The site considered here, on aminopeptidase N from the ant Camponotus floridanus, poses a problem of mixed chemistry. Its strands and neighbouring loops display aromatic and aliphatic side chains among amides, hydroxyls and charges. A binder has to cover the greasy groups while leaving the polar ones either a partner or access to water.

Target sequence: MQSVLDVSIQSIYNLEDKIINWTQLNHYPVINIKRTYNTNWLNVSIENSTNMWIFVNITTQSHSNLNKTLPKVWLLPHKPYQLQTIDFIDKNDWVLANIQSGCYRVNYDAENWSRLSKYLNFNAFDNIHVLDRAKIIDDTFHFLMTGRLNSTVFLDISHYLCRDADYIAWYPMFKNLEYMSNFFVFPESALIKV

Starting binder, a nanobody (VHH): QVQLVESGGGLVQAGGSLRLSCAASGSIADMAVVGWYRQAPGKQREVVATSDEQGFALYADSVKGRFTISRDNDKNTVDLQMNNLKPEDTADYYCRAIRQLGEDELDDYWGQGTQVTVSS

The two are predicted to dock like this:
């Protein structure tokens, strides 16, 4: 029993290094994912163009267990935006973007954040990979602190952590709260008073 | 500004093949997405196949392996090859093209449709 716990702890620390790299790079470029819900289009863009090709892998709520075809998105140095249809998927799904070629933050439209929040809080949150759950916490905290996200959105999303016992999912919250404790009252306390 | 005209619809027996063609009055080379949609009587319009500007194709599960979308930027056409047709493929088929002019600006074009009937 004790040796199994020790191996599990070491595995967590190895994953912790990957998450630490993401959370310590606060100035990563932002990819915006804006959905039009009437026409079911996905507009993908990057705020600061790069000289690199960026592949954005889109996943959806219903895709993971059905082997469905997913949209492909490429952002290019000369065209840092792309429109893509998601008509092939359920109109009520949330979408989640992953960028495997580097470190980028991802912001969504308000409705997609709301869908993610409801899913994390009231559904089987562990259908979303633990690294993706951690990234959601880290990105939403960054957007809260930079004035890009309403505080109620961050608080609602982060509330799901009451259900999550995985240290990896919690790690960005611990680092963000440690950062906040050095300089001012936690954002949750300040925003609750408002 | 861009008009889309479908052709190639008609009556075909189950198991047969049909090729739909969509001719554009202007360039399709810079269209972000082109595709085919269908609407059966009493049902909502649904996507059948799309091709993005890199030529990557997506298909509805119900037609995957039977239908093939192709885009000819020189002829400004979007074709749908439909093989092994089934009665449930009976619908009005519509061509669609989307041009993205900027991050927040797009043009959305639809054709008038062509009827496909698959008899059992």
């Amino acid at each position: 029993m004790q040796s199994v716990l020790d191996v599990s702890i070491q595995s967590i620390y190895n994953l912790e290094d990957k998450i630490i790299n993401w959370t310590q790079l606060n100035h990563y470029p932002v990819i915006n994912i804006k959905r039009t819900y009437n026409t079911n289009w996905l507009n993908v863009s990057i705020e600061n163009s790069t000289n690199m090709w960026i592949f954005v892998n889109i996943t959806t709520q219903s895709h993971s267990n059905l082997n469905k075809t997913l949209p492909k998105v490429w952002l290019l140095p000369h065209k840092p935006y792309q429109l893509q249809t998601i008509d092939f998927i359920d109109k009520n799904d949330w979408v989640l973007a992953n960028i495997q070629s580097g470190c980028y933050r991802v912001n969504y439209d308000a409705e997609n954040w709301s869908r993610l929040s409801k899913y994390l809080n009231f559904n089987a949150f562990d259908n979303i990979h633990v690294l993706d759950r951690a990234k959601i916490i880290d990105d939403t905290f960054h957007f809260l602190m930079t004035g890009r996200l309403n505080s109620t959105v961050f608080l609602d999303i982060s509330h799901y952590l009451c259900r999550d016992a995985d240290y990896i999912a919690w790690y960005p919250m611990f680092k963000n709260l440690e950062y906040m404790s050095n300089f001012f009252v936690f954002p949750e306390s300040a925003l609750i008073k408002v | 500004q861009v008009q889309l005209v479908e052709s190639g619809g008609g009556l075909v027996q189950a198991g047969g093949s049909l090729r739909l063609s969509c001719a554009a009055s202007g360039s399709i080379a810079d269209m972000a997405v082109v595709g085919w949609y269908r609407q059966a009587p009493g049902k909502q319009r649904e996507v059948v196949a799309t091709s993005d500007e890199q030529g990557f194709a997506l298909y509805a599960d119900s037609v995957k392996g039977r239908f093939t979308i192709s885009r000819d930027n020189d002829k400004n056409t979007v074709d749908l090859q439909m093989n092994n047709l089934k009665p449930e493929d009976t619908a009005d088929y519509y061509c669609r093209a989307i041009r993205q002019l900027g991050e927040d600006e797009l043009d959305d074009y639809w054709g008038q449709g062509t009827q496909v009937t698959v008899s059992s």

Residues are numbered sequentially along each chain, not by an antibody scheme. All structures and effects on binding below are a prediction model's estimates, presumably sensible but never measured. Each design was made from the best one so far, called the baseline, and compared with it.

## Design 1: D108Q

D108, in the binder's CDR3, only grazed the target's W41. With glutamine there, the design came out level in the prediction, and the replacement was not kept. Q108 was just as marginal to W41, suggesting that the charge mattered little. Elsewhere, binder Q54 lost its hydrogen bond to target Q82 at no apparent cost.

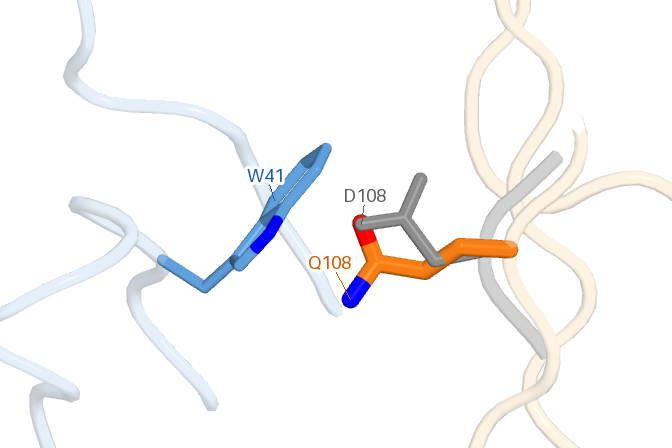
D108Q beside target W41, with the old side chain in gray, the new one in orange and the target in blue. These views use one predicted model apiece and draw its polar contacts as dashes; only those that persist from model to model count as bonds in the text.

## Design 2: L58Q

L58, in CDR2, lay against the target's loop residues T69, P71 and F88. The glutamine version was predicted to bind better and became the baseline. Q58 stayed against P71 and F88 but left T69. An amide may suit a partly exposed spot, although the contacts do not explain the gain.

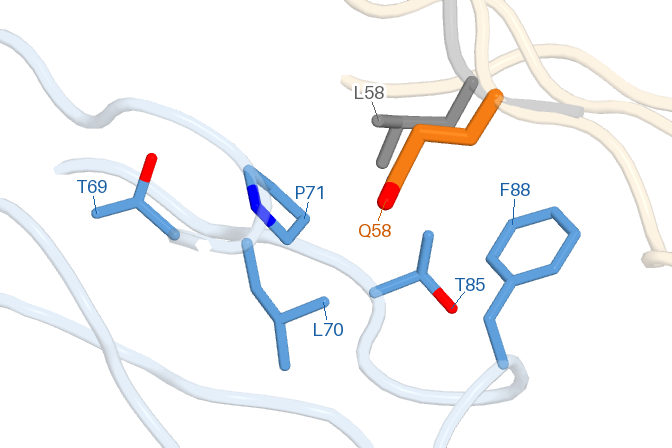
L58Q with target T69, P71, T85 and F88.

## Design 3: D108Q

This replacement was tried again on the new baseline, where D108 had no stable contact with the target. Predicted binding was essentially unchanged, and aspartate stayed. Q108 found no partner either, as might be expected at the rim of an interface.

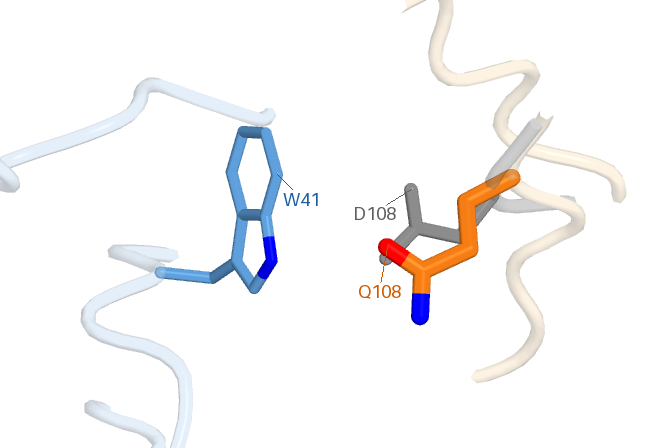
D108Q near target W41.

## Design 4: G102S

G102, in CDR3, made glancing contact with target Y81. Serine came out neither ahead nor behind in the prediction and was set aside. It brushed Y81 just as lightly, so the loop seemed able to accept a small side chain without profiting from it.

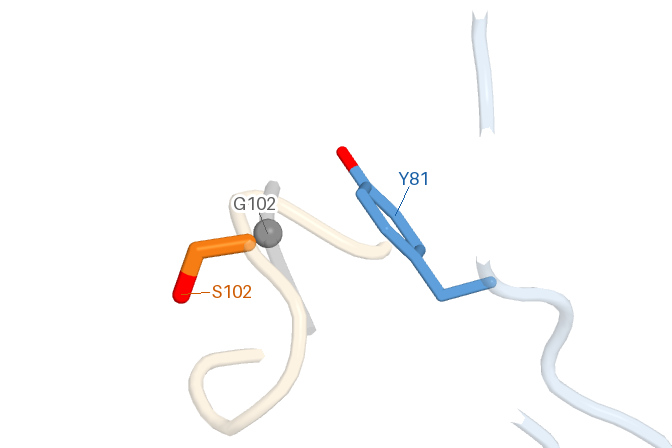
G102S beside target Y81.

## Design 5: T50S

T50, in CDR2, rested on target T85 and F88. With serine the design was predicted to bind worse, so threonine was retained. The binder could no longer be placed reliably, leaving no new contacts to read. Serine keeps threonine's hydroxyl but lacks its methyl group, which suggests that this small piece of nonpolar packing mattered.

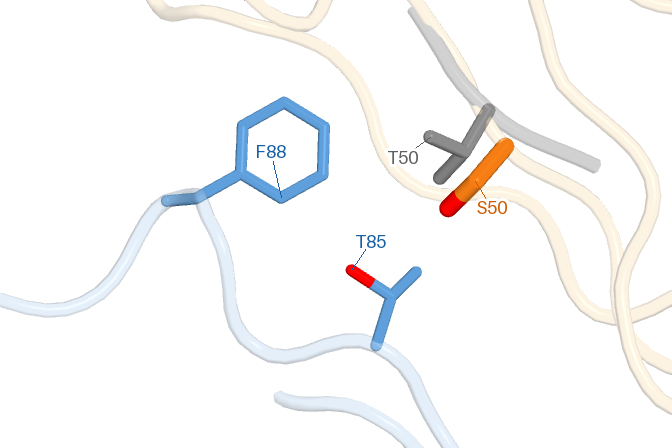
T50S with target T85 and F88.

## Design 6: T50Y

The same threonine, against target T85 and F88, was next replaced by tyrosine. This design came out far behind in the prediction and was dropped. Again the model gave no trustworthy arrangement of the complex. The ring was probably too large for the space; together with the serine result, that points to a closely fitted position.

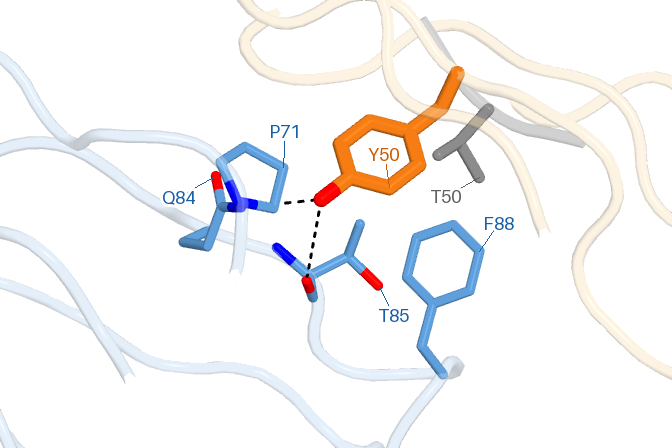
T50Y among target P71, Q84, T85 and F88.

## Design 7: Q54Y

In the baseline, Q54 of CDR2 only skimmed target W74 and Q82. Tyrosine came out ahead in the prediction and was carried forward. Y54 lay against target W74, L76 and Q82, while binder D52 gained a hydrogen bond to Q82 and binder F56 settled against W74. The gain may have come from the ring covering a hydrophobic patch, from its neighbours seating better, or from both.

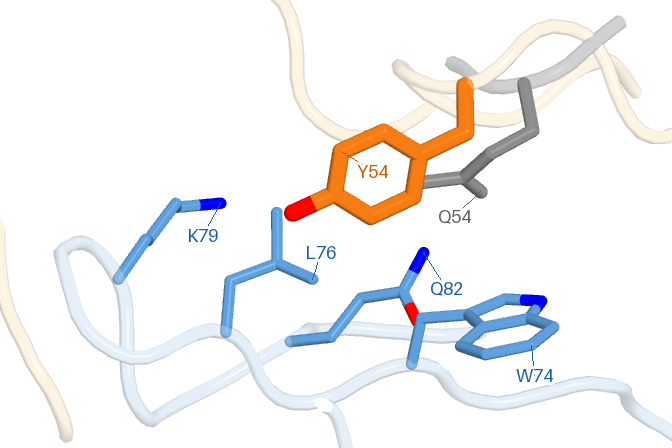
Q54Y with target W74, L76, K79 and Q82.

## Design 8: I98V

I98, in CDR3, sat against target W41 and L83. Shortening it to valine gave a design predicted to bind better, which became the baseline. V98 kept the contact with W41 but, in this model, not with L83. A lost contact does not explain an improvement, though a smaller branched side chain may have let the surrounding loop fit more easily.

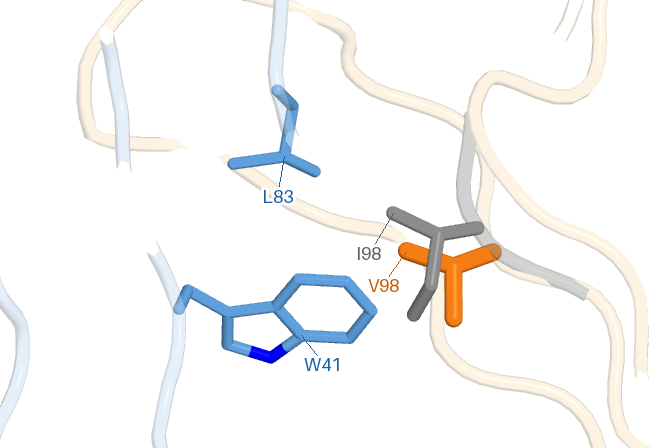
I98V with target W41 and L83.

## Design 9: V33I/L106I/D107Y

V33, in CDR1, touched target W41. In CDR3, L106 touched target W41 and L83, and D107 had no lasting partner. The combination came out ahead in the prediction, and all three replacements were kept.

I33 now lay along target L83, Q84 and T85, I106 kept the leucine's partners, and Y107 remained out of steady contact. Binder Q100 regained a hydrogen bond to the backbone of target L83, and binder E103 regained its bond and packing with target S45, while binder F56 left target W74. Better coverage of the strand by I33 is a plausible reason, but no replacement was tested alone, so none can take the credit.

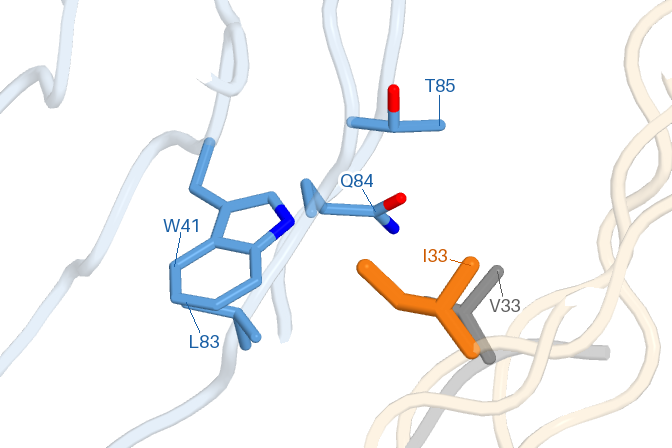
V33I with target W41, L83, Q84 and T85.

## Design 10: F56M

By this stage F56, in CDR2, leaned on target T69. Methionine was predicted to bind about equally well and was not adopted. M56 made only a faint contact with target P71, so the ring's packing on T69 was probably worth little.

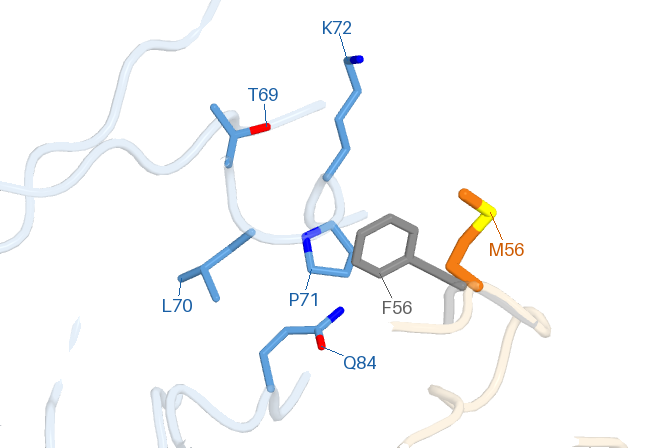
F56M near target T69, P71, K72 and Q84.

## Design 11: Y59E

Y59, in CDR2, was barely within reach of target F88. Glutamate left the prediction about where it was, and the baseline stood. E59 was equally peripheral, and a new hydrogen bond from binder K64 to target T69 brought no evident benefit. Exposed hydrogen bonds often add little because water can satisfy the same groups.

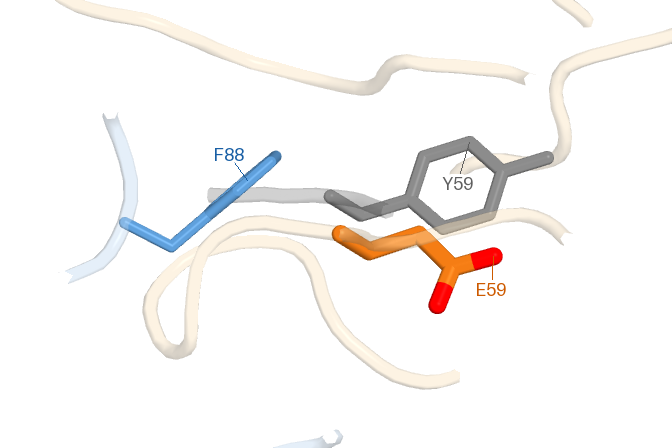
Y59E near target F88.

## Design 12: E103H

E103, in CDR3, hydrogen-bonded to target N43 through its backbone, bonded to target S45, and lay against S45 and target Y81. The histidine design came out even in the prediction and was not kept. H103 reproduced all of these contacts, which suggests that they did not need a negative charge.

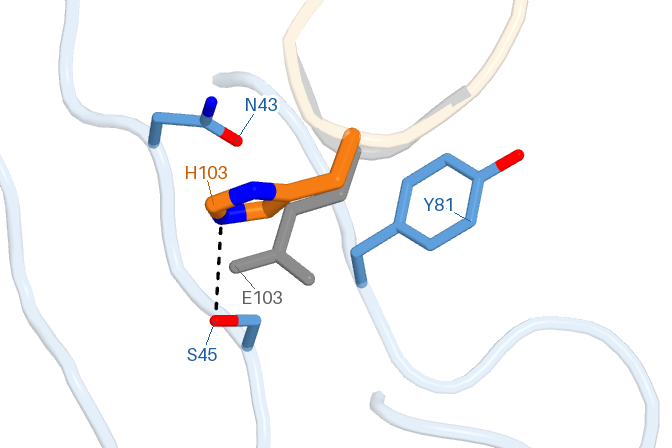
E103H with target N43, S45 and Y81.

## Design 13: Q58L

Binder Q58 now hydrogen-bonded to the backbone of target T85 and rested on target F88. Restoring the original leucine made no clear difference to predicted binding, so glutamine stayed. L58 gave up the bond and touched target T69 and F88. Nonpolar contact may have made up for the polar one, and glutamine's earlier advantage apparently depended on the rest of the binder.

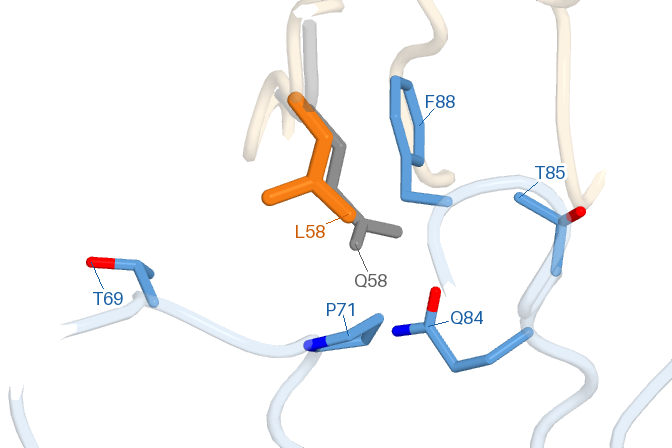
Q58L with target T69, P71, T85 and F88.

## Design 14: Y54Q

Binder Y54, which covered target W74, L76 and Q82, was also returned to its starting residue. The two versions were roughly tied in the prediction, and tyrosine remained. Q54 formed a hydrogen bond to Q82 in place of the ring's packing. In this background either interaction seemed to serve, so the aromatic ring was not a fixed requirement.

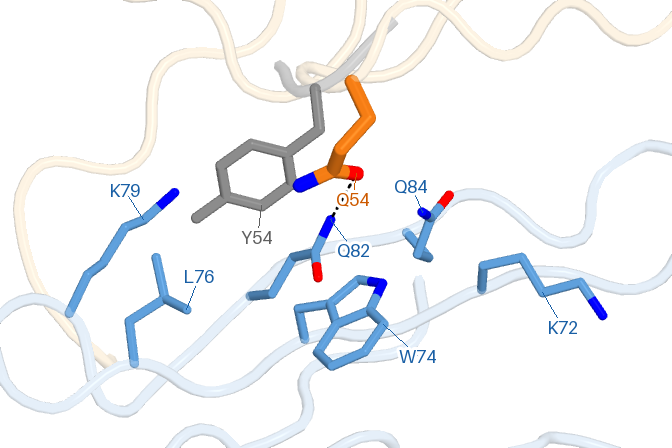
Y54Q with target W74, L76, Q82 and their neighbours.

## Design 15: R96Y

R96, at the base of CDR3, formed a salt bridge with target D87. With tyrosine the design was predicted to bind much as before, and arginine was retained. Y96 lost the bridge but hydrogen-bonded to target W41. The new bond may have offset the loss, or the bridge may have contributed little to begin with.

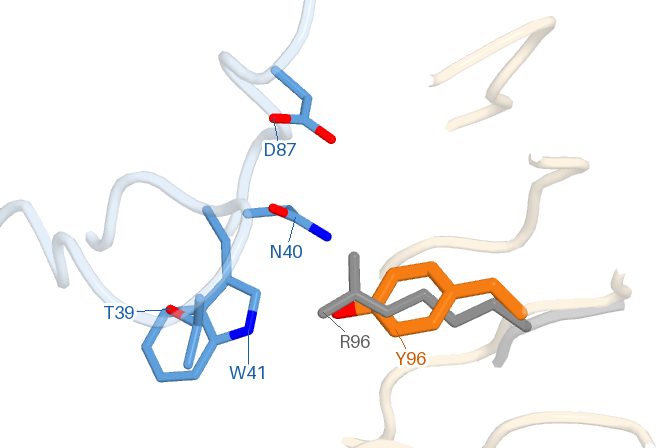
R96Y with target T39, N40, W41 and D87.

## Design 16: A32R/D52S/D104R

A32, in CDR1, lightly touched target L83, and D104, in CDR3, did the same with target N43. D52, in CDR2, hydrogen-bonded to target Q82 and Q84. The design was predicted to bind far worse and was discarded.

R32 bonded to the backbone of target Y81 and lay against Q82, but brought its positive charge close to target K79. Neither S52 nor R104 held a contact, and binder Y54 came away from Q82. Charge repulsion and the loss of the aspartate's hydrogen bonds are both likely causes, though this design cannot separate the effects of its replacements.

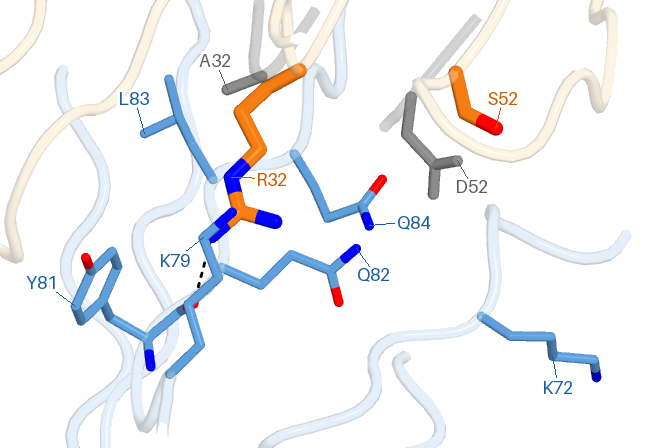
A32R/D52S with target K79, Y81, Q82, L83 and Q84.

## Design 17: Y59F/E103Y/D104Y

Binder Y59 and D104 were at the fringes of target F88 and N43 respectively, while binder E103 engaged target N43, S45 and Y81. The design finished level with the baseline in the prediction and was not taken up.

F59 remained marginal, and Y104 had no regular partner. Y103 kept the backbone bond to N43 and lay against N43, S45 and Y81, but lost the hydrogen bond to S45. The backbone of binder L101 gained a bond to target Y81. This stretch of CDR3 probably tolerated new side chains because part of its hold came from the main chain.

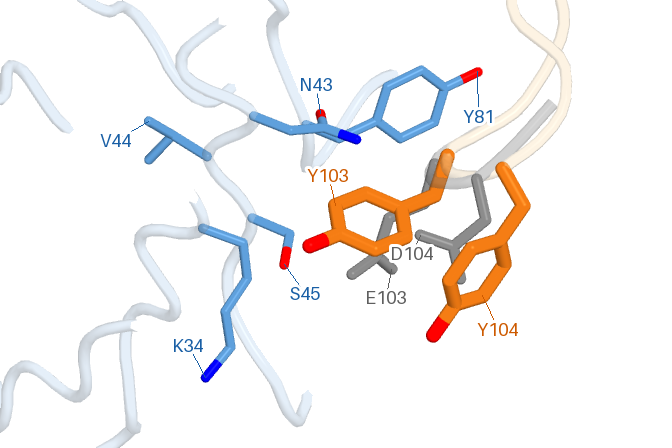
E103Y/D104Y with target K34, N43, S45 and Y81.

## The final design

The best design overall was design 9, which carried V33I/Q54Y/L58Q/I98V/L106I/D107Y. It came out far ahead of the starting nanobody in the prediction, and its interface was modelled with confidence.

Final sequence: QVQLVESGGGLVQAGGSLRLSCAASGSIADMAIVGWYRQAPGKQREVVATSDEYGFAQYADSVKGRFTISRDNDKNTVDLQMNNLKPEDTADYYCRAVRQLGEDEIYDYWGQGTQVTVSS

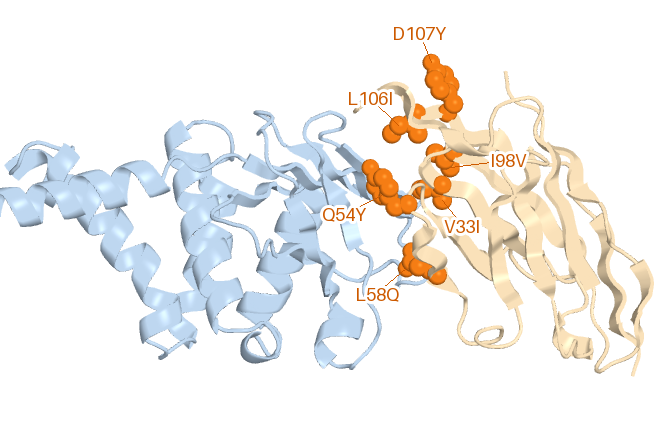
The whole final complex, with the target in pale blue, the binder in pale orange and the side chains that differ from the start as orange spheres.

## What this target wants from a binder

The predictions favored compact, branched side chains over the target's W41, L83, T85 and F88. Binder T50 was the clearest case, since both a smaller and a much larger residue fell behind. Valine was preferred to isoleucine at binder position 98, and I33 and I106 belonged to a favorable combination.

Around that core, the favored design matched the target's polar groups. Binder D52 bonded to target Q82 and Q84, and binder Q100 and the backbone at position 103 bonded to target N43. Binder E53 and D61 paired with target K79 and K68 respectively, while binder Y37, V47 and R96 met target D87. Most of these were never varied alone, so their individual worth is uncertain, and R96 could give way to tyrosine.

Tyrosine at binder position 54 and glutamine at 58 each helped when introduced, but either could later be reverted with little predicted effect. Binder positions 56, 59, 102, 103 and 108 accepted the side chains tried. The predictions argue against shrinking or greatly enlarging binder T50. Less certainly, because the changes came together, they also argue against placing a positive charge near target K79 or removing the hydrogen bonds of binder D52.